# Editing a minibinder against TK0141

The target is the UPF0173 metal-dependent hydrolase TK0141.

Target sequence: MVKVKFLGHAAFLIEGSKKILIDPFLSGNPKAAVKPEEVEADLILVTHAHGDHIGDAIEIARRSGAKIVAMYDIANYISQKASDVETIGMNYGPTTIDGVFIVQVPAWHSSSDGVHNIGNPCGYIVKLDGVTIYHAGDTFVFGDMALFNELYGPIDVALLPIGGHFTMGPREAAKAVELLKPRKVVPMHYNTWPPIAQDPEEFKRLVGDKAEVVILQPGEELEL

Starting binder sequence: SDEDENFEAMTLSELLTRLVEIVERKVKSGKMSKKRYDRIWTLHMLMIYNGKPTAESMNEILELLRNGQYDEAERLMRRILQ

Here is the predicted structure of the unmutated complex.
Amino acid sequence: MVKVKFLGHAAFLIEGSKKILIDPFLSGNPKAAVKPEEVEADLILVTHAHGDHIGDAIEIARRSGAKIVAMYDIANYISQKASDVETIGMNYGPTTIDGVFIVQVPAWHSSSDGVHNIGNPCGYIVKLDGVTIYHAGDTFVFGDMALFNELYGPIDVALLPIGGHFTMGPREAAKAVELLKPRKVVPMHYNTWPPIAQDPEEFKRLVGDKAEVVILQPGEELEL
Amino acid sequence: SDEDENFEAMTLSELLTRLVEIVERKVKSGKMSKKRYDRIWTLHMLMIYNGKPTAESMNEILELLRNGQYDEAERLMRRILQ
Repeated sequence: MVKVKFLGHAAFLIEGSKKILIDPFLSGNPKAAVKPEEVEADLILVTHAHGDHIGDAIEIARRSGAKIVAMYDIANYISQKASDVETIGMNYGPTTIDGVFIVQVPAWHSSSDGVHNIGNPCGYIVKLDGVTIYHAGDTFVFGDMALFNELYGPIDVALLPIGGHFTMGPREAAKAVELLKPRKVVPMHYNTWPPIAQDPEEFKRLVGDKAEVVILQPGEELEL
Repeated sequence: SDEDENFEAMTLSELLTRLVEIVERKVKSGKMSKKRYDRIWTLHMLMIYNGKPTAESMNEILELLRNGQYDEAERLMRRILQ
């Protein structure tokens, strides 16, 4: 049994034989379901360096002993800021870390610390306990998403941004569902602040019967 | 209560969490309009997005918000974003 818990914005905790935390922006997140000190993880996956994604990764890793997985240059950036934290740099190639299959896949976005570009953004496909989970990070829709399903599918759940403005909105995310062909999709990265206000029921309507849309409130979880 | 808290003793993570709690409380109590709430959240999230918050800057912002000095808080946040 694998549980996928929405922690707010783009933060997710995946629980099975391992605890995998993705994009743990909790401190200062008006939609955060938990505080950083309330979360423990074995692995922390960071999609890119923007503050609303990298978030509390270093603090949580220090407390939990978690390894932080990131794109190579982002992992180096983190290591320079926190030499006491174990990082694992990857670069769009698949690997297995502590028995968990992980691949970074493309994302059409940026990655910075507000001053300098810091590595490349990515999404993650994770296989844990026979369950395949896609976390898109921040991205627009693109045709090569069909390859994710072809190479690593079937995708049991896709976690897709729908906020617009900085990412794809509901229309673009519904097209991504057509390419990804997931069993379930959870919208994320919306309603955290005014520019990304969205009605997730509109996304559900646009997806139709192509996948089961599961609208989670922060703190709610999906069992797989 | 938030009036007794010493922000200087807090980590950045604690200060960011307290900002959320203080702003939400001010809106619920009617001390902050919806329009100002939206502006403050937009500025806050832009600061987060760009990696701008520090313990020092958040301390200053929280003191202003706690004291109801909302215009001053917004001006400080905009200056930090420049």

All structures and binding changes here come from computational predictions, not measurements.

## Variant 1

Problem: Would changing binder serine 13 to glutamate and isoleucine 48 to tyrosine make binding weaker or stronger than in the starting design, the first baseline?

Solution: Far weaker, the prediction says. In the baseline, Ser13 hydrogen-bonds to target Ser27 and Glu59, while Ile48 rests against target Phe25, Gly51 and Asp52. The variant cannot be placed reliably on the target. Charge repulsion at 13 or crowding at 48 could be responsible.

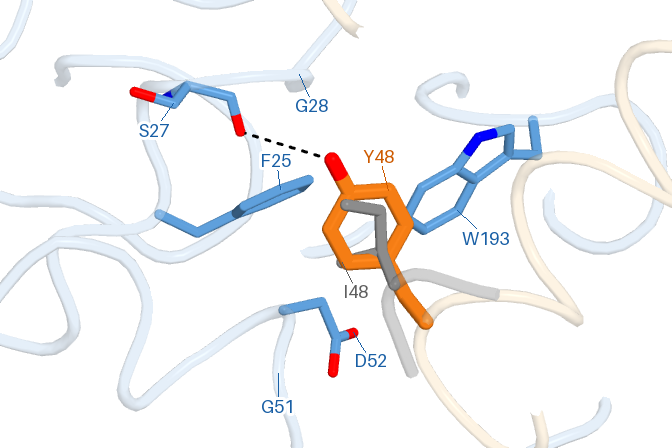
Isoleucine 48 to tyrosine near target Phe25, Gly51 and Asp52, with the old side chain gray, the new one orange and target residues blue. In every panel, a dashed line is a polar contact in that particular model; only those that persist from model to model count as bonds in the text.

## Variant 2

Problem: Should I worry about changing histidine 44 to aspartate and leucine 46 to arginine?

Solution: No, predicted binding is about the same, and the baseline stays. On the binder's second helix, position 44 trades a hydrogen bond to the target's Gly28 backbone for one to its Trp193. Arg46 gives up leucine's contact with that tryptophan, so the changes may offset each other or matter little.

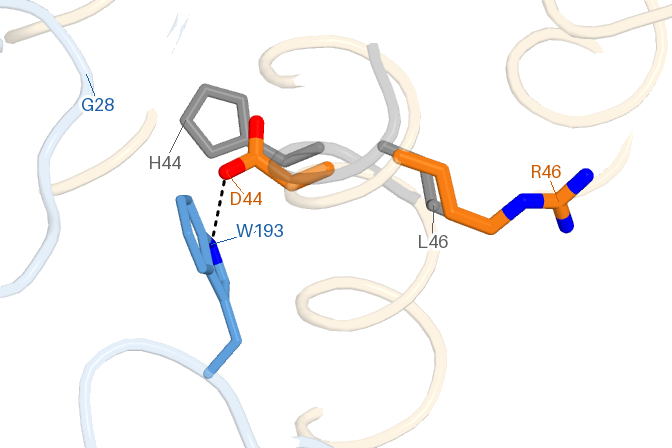
Histidine 44 to aspartate and leucine 46 to arginine, with target Gly28 and Trp193.

## Variant 3

Problem: Would leucine 46 to lysine with asparagine 50 to serine count as affinity maturation?

Solution: No, predicted affinity erodes sharply. Leu46 lies against target Trp193 in the baseline, and Asn50 grazes target Asp113 and Gly114. The variant has no dependable bound structure, which leaves the cause unresolved.

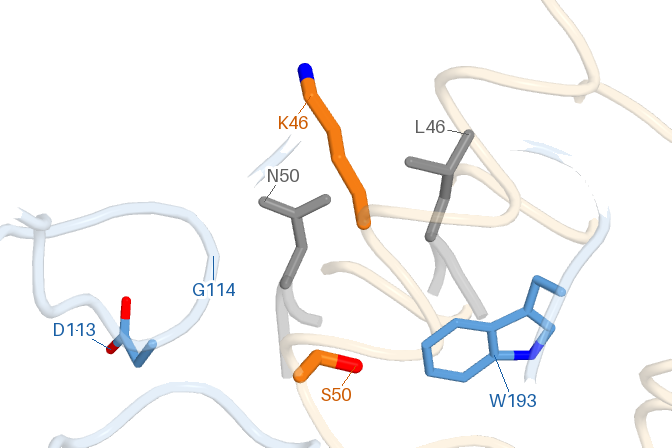
Asparagine 50 to serine and leucine 46 to lysine, with target Asp113, Gly114 and Trp193.

## Variant 4

Problem: Is the variant with arginine 25 to glutamate and asparagine 50 to aspartate predicted to be the better binder?

Solution: No, it is predicted to be comparable, and is not kept. Position 25, on the first helix, makes no lasting target contact with either charge. Asp50 settles against target Gly114, which asparagine only brushes, without evident benefit.

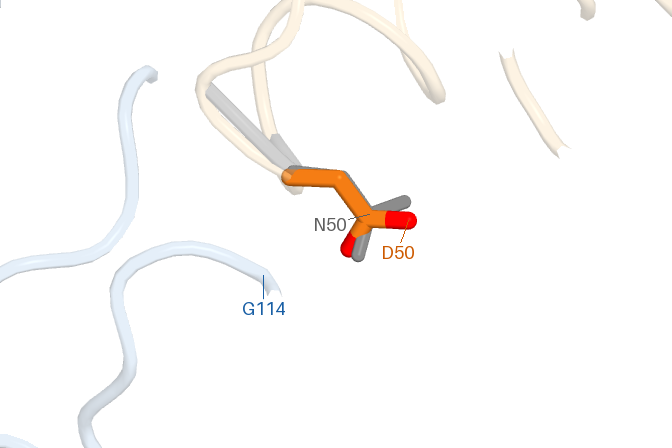
Asparagine 50 to aspartate beside target Gly114.

## Variant 5

Problem: Is binding preserved, improved or reduced after changing leucine 16 to tyrosine and leucine 46 to methionine?

Solution: Greatly reduced, as modelled. Leu16, on the first helix, sits against target Ser27, whereas Tyr16 only skims Ser27 and Gly28. Position 46 shifts from target Trp193 to Phe166. A rigid ring may fit the Ser27 loop poorly, though neither edit is tested alone.

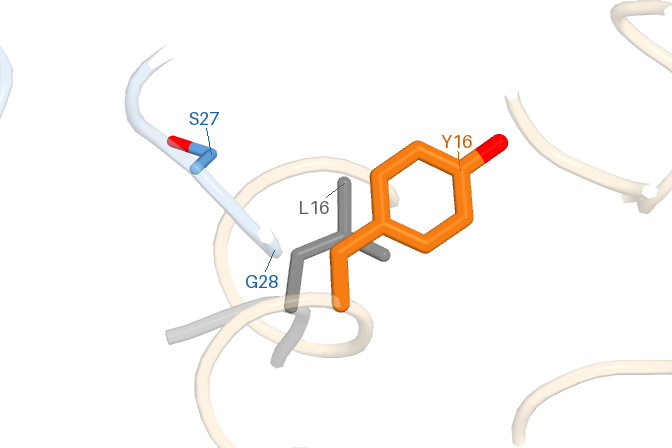
Leucine 16 to tyrosine near target Ser27 and Gly28.

## Variant 6

Problem: Would threonine 42 to valine with tyrosine 49 to asparagine weaken or strengthen binding?

Solution: Weaker binding is expected. Position 42 moves from target Trp193 to Pro195. Asn49 hydrogen-bonds to the target backbone at Gly51 and Asp52 but lacks tyrosine's packing against His50 and Phe166. Polar bonds may be a poor exchange for covering those rings, although Val42 could also contribute.

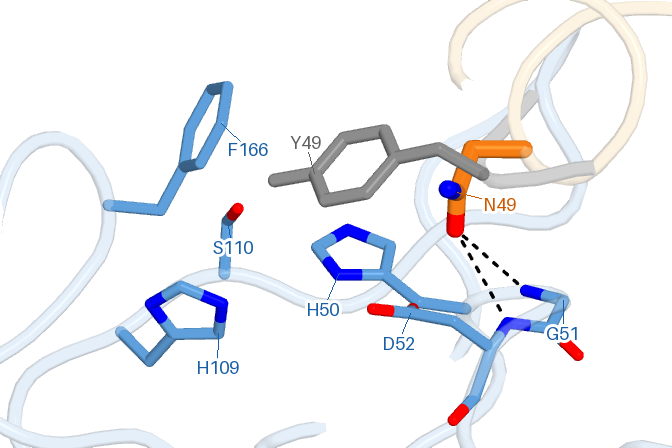
Tyrosine 49 to asparagine among target His50, Gly51, Asp52 and Phe166.

## Variant 7

Problem: Should I worry about changing serine 13 to asparagine and valine 20 to proline?

Solution: Yes, binding is predicted to worsen. Asn13 keeps the hydrogen bonds to target Ser27 and Glu59. Pro20 still meets target Pro30 but loses Gly28, and binder Leu16 leaves target Ser27. Proline cannot donate a backbone hydrogen bond and may distort the first helix.

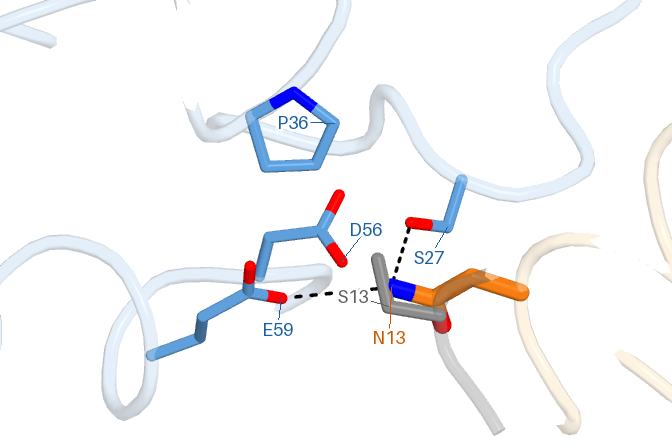
Serine 13 to asparagine near target Ser27, Pro36, Asp56 and Glu59.

## Variant 8

Problem: Would tyrosine 49 to threonine be an affinity-maturing edit?

Solution: Yes, predicted affinity rises, and this becomes the baseline. Thr49 lets go of target Phe166 but retains the His50 contact and the backbone hydrogen bond to target Gly51. Binder His44 now packs against and hydrogen-bonds to target Trp193, and binder Trp41 reaches target Pro194, while some other contacts lapse. The gain may come from the second helix settling differently.

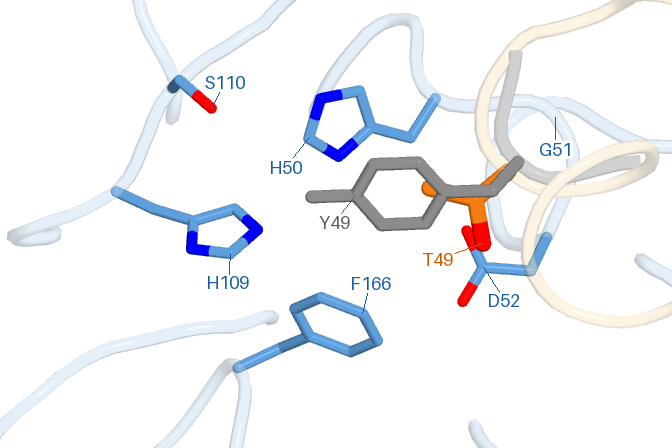
Tyrosine 49 to threonine among target His50, Gly51 and Phe166.

## Variant 9

Problem: Does tryptophan 41 to methionine with methionine 45 to tyrosine give a better predicted binder?

Solution: No, it is predicted to be worse. Met41 touches the same target residues as tryptophan: Pro30, Trp193 and Pro194. Tyr45 keeps target Phe166 and Trp193 but exchanges Pro195 for Ile196, while binder Leu16 and Val20 lose packing at target Ser27 and Gly28. The stiffer side chain at 45 may shift the binder.

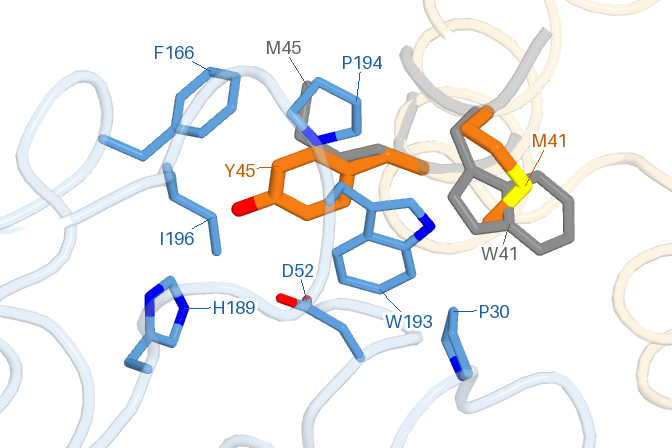
Methionine 45 to tyrosine and tryptophan 41 to methionine, with target Pro30, Phe166, Trp193 and Ile196.

## Variant 10

Problem: Is binding preserved, improved or reduced by threonine 17 to tyrosine and threonine 42 to valine?

Solution: Predicted binding is severely reduced. In the baseline, Thr17 lightly touches target Ser27 and Gly28, and Thr42 leans on target Pro195. No trustworthy arrangement emerges for the variant. Tyrosine may lack room beside the loop, but Val42 also appears in the poorer variant 6 and cannot be cleared.

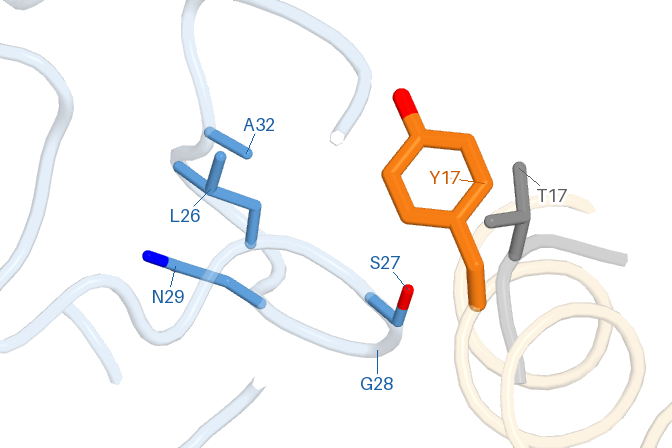
Threonine 17 to tyrosine, overlaid on the baseline's pose, near target Ser27, Gly28 and Asn29.

## Variant 11

Problem: Would serine 13 to alanine with valine 20 to leucine make binding weaker or stronger?

Solution: Much weaker, by prediction. Ala13 touches target Ser27 but has no hydroxyl to hydrogen-bond with it. Leu20 keeps target Pro30 and loses Gly28, and binder Leu16 loses its packing too. Together, the edits appear to spoil the first helix's fit along this loop.

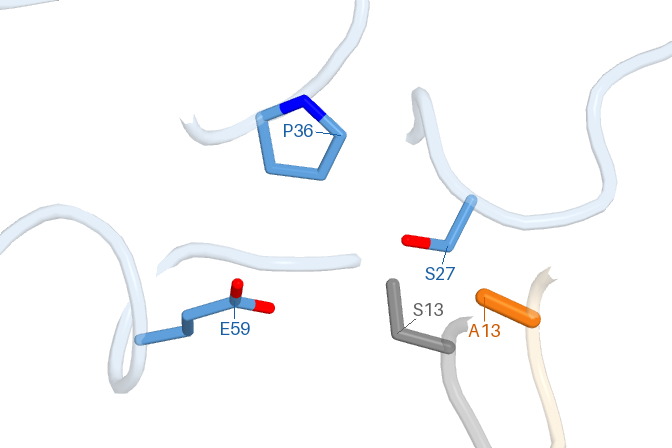
Serine 13 to alanine near target Ser27, Pro36 and Glu59.

## Variant 12

Problem: Is there reason for concern about leucine 16 to phenylalanine and aspartate 38 to asparagine?

Solution: Yes, computed binding falls steeply. Asn38 preserves aspartate's contact with target Pro194, but Phe16 gives up target Ser27 and merely grazes Gly28. The resemblance to variant 5 suggests that aromatic rings suit position 16 poorly, although both cases include a second edit.

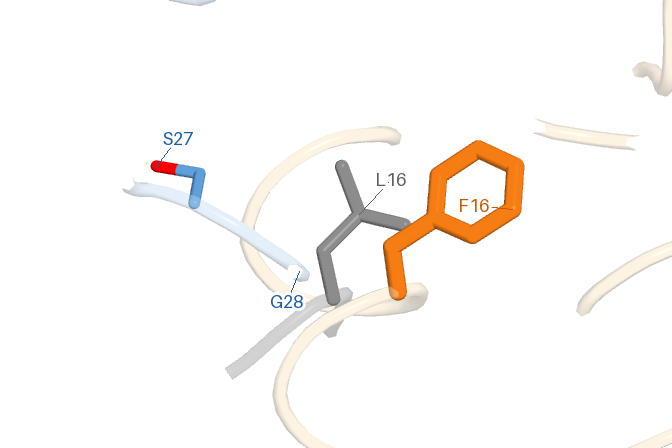
Leucine 16 to phenylalanine beside target Ser27 and Gly28.

## Variant 13

Problem: Would changing binder histidine 44 to leucine and glycine 51 to arginine mature affinity?

Solution: No, modelled affinity drops a long way. Leu44 loses histidine's packing against target Pro30 and Trp193, along with the hydrogen bond to Trp193. In the binder's loop, Arg51 reaches target Gly51, Tyr77 and Asp113, where glycine only brushes Asp113. Added contacts do not guarantee a better design, and either edit could be at fault.

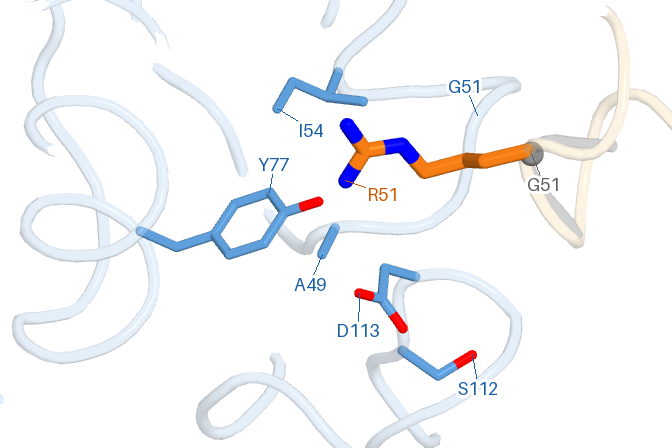
Binder glycine 51 to arginine among target Gly51, Tyr77 and Asp113.

## Variant 14

Problem: Is the methionine 45 to alanine variant predicted to bind better than the baseline?

Solution: No, it is predicted to be far worse. Met45 spans target Phe166, Trp193 and Pro195, while alanine reaches only Trp193. This lone edit shows that the position matters, probably because a long nonpolar side chain fills the hydrophobic patch.

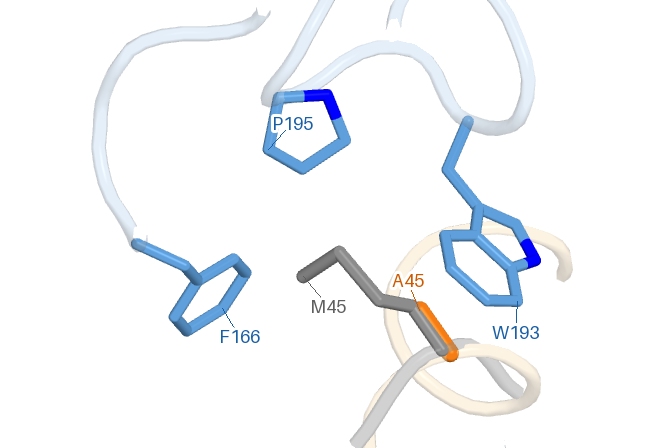
Methionine 45 to alanine with target Phe166, Trp193 and Pro195.

## Variant 15

Problem: Is binding preserved, improved or reduced following tryptophan 41 to methionine and threonine 49 to arginine?

Solution: Improved, in the prediction, and both edits join the baseline. Met41 retains target Pro30 but loses Trp193 and Pro194. Arg49 keeps the His50 contact and Gly51 backbone bond on the target and adds Phe166. Its long side chain may lie well against those rings, though the gain belongs to the pair of edits.

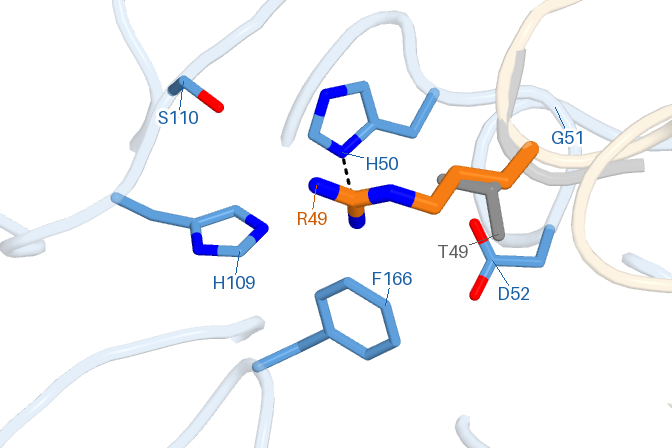
Threonine 49 to arginine among target His50, Gly51, Asp52 and Phe166.

## Variant 16

Problem: Would changing binder glutamate 24 to proline and glycine 51 to histidine weaken or strengthen binding?

Solution: Stronger binding is expected, and both edits carry forward. Pro24 drops glutamate's faint contact with target Pro30. His51 goes beyond glycine's light touch on target Asp113, packing against target Gly51 and Asp113 and hydrogen-bonding to the backbone of Ala49 and Gly51. Binder Met41 also reaches target Trp193 and Pro194. Histidine's polar ring plausibly suits this exposed backbone, but its effect is not isolated.

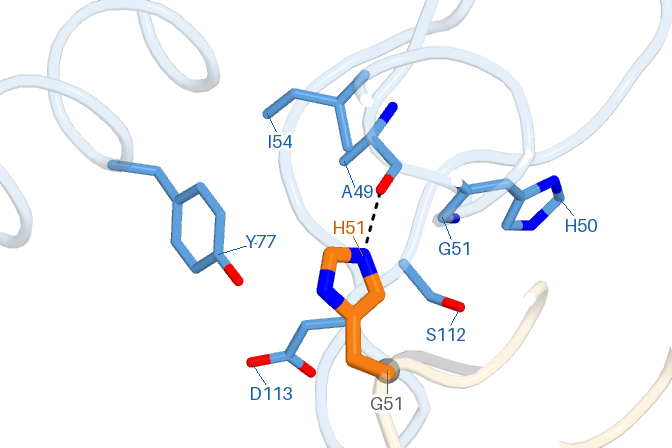
Binder glycine 51 to histidine among target Ala49, Gly51 and Asp113.

## Variant 17

Problem: Should histidine 44 to phenylalanine worry me?

Solution: No, it leaves predicted binding about level, and the baseline stands. Phe44 gives up histidine's hydrogen bond and packing with target Trp193 and lies against target Gly28, while binder Ile48 gains target Gly51. That hydrogen bond therefore seems replaceable here.

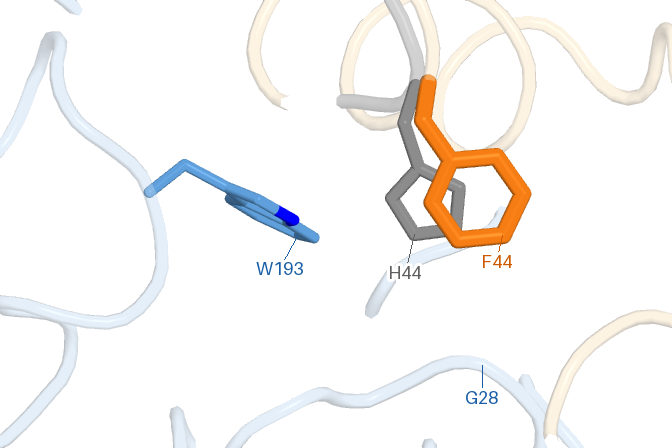
Histidine 44 to phenylalanine with target Gly28 and Trp193.

## Variant 18

Problem: Would threonine 17 to asparagine with arginine 49 to tyrosine count as affinity maturation?

Solution: No, computed affinity stays roughly flat, and neither edit is kept. Asn17 turns a glancing contact into a hydrogen bond to the target's Gly28 backbone. Tyr49 matches arginine's contacts with target His50, Gly51 and Phe166 and adds a hydrogen bond to His50. The contacts do not explain why the new bonds bring no gain.

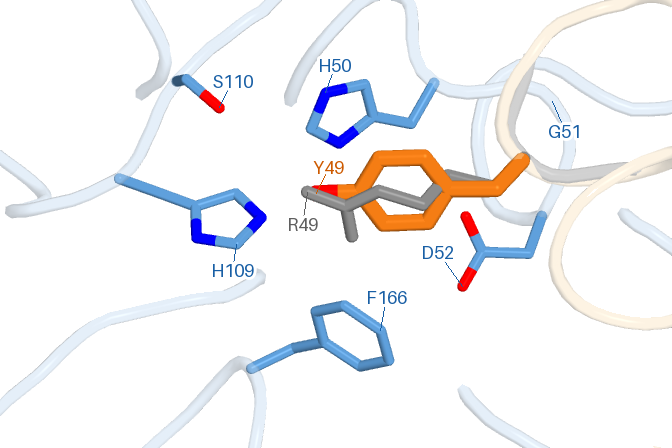
Arginine 49 to tyrosine among target His50, Gly51 and Phe166.

## What this target wants from a binder

The best design is variant 16, predicted to bind far better than the start, with a confidently modelled interface. It carries glutamate 24 to proline, tryptophan 41 to methionine, tyrosine 49 to arginine and glycine 51 to histidine.

Final binder sequence: SDEDENFEAMTLSELLTRLVEIVPRKVKSGKMSKKRYDRIMTLHMLMIRNHKPTAESMNEILELLRNGQYDEAERLMRRILQ

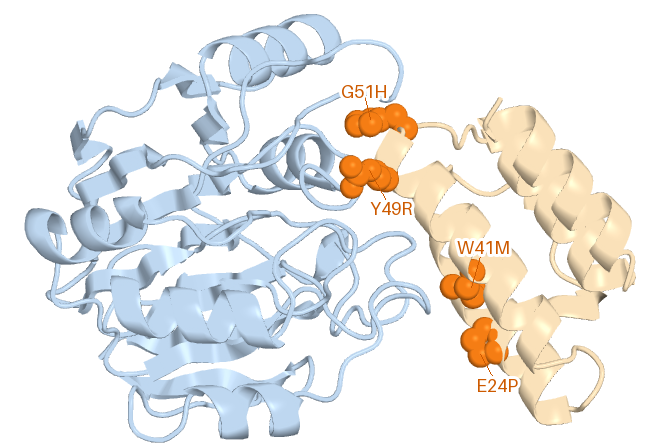
The final complex, with the target pale blue, the binder pale orange and side chains that differ from the start as orange spheres.

The predictions favor nonpolar packing from the binder's second helix. The clearest case is a long, flexible Met45 against target Phe166, Trp193 and Pro195. Met41 and Ile48 flank it, extending coverage to target Pro30, Pro194 and Phe25, while binder Asp38 and Thr42 meet target Pro194 and Pro195.

At the end of that helix, they favor a residue 49 that packs against target His50 while its backbone bonds to target Gly51, as arginine, threonine and tyrosine all do. In the adjoining binder loop, they favor His51, which can hydrogen-bond to the target backbone, though it is tested only with Pro24. Position 44 accepts histidine or phenylalanine.

Along the first helix, they favor modest side chains against the target loop from Ser27 to Pro30: a hydrogen-bonding Ser13 and aliphatic Leu16 and Val20.

The predictions argue most directly against alanine at 45. On the less certain evidence of paired edits, they also discourage aromatic rings at 16, 17, 45 and 48, glutamate or alanine at 13, proline or leucine at 20, valine at 42 and asparagine at 49.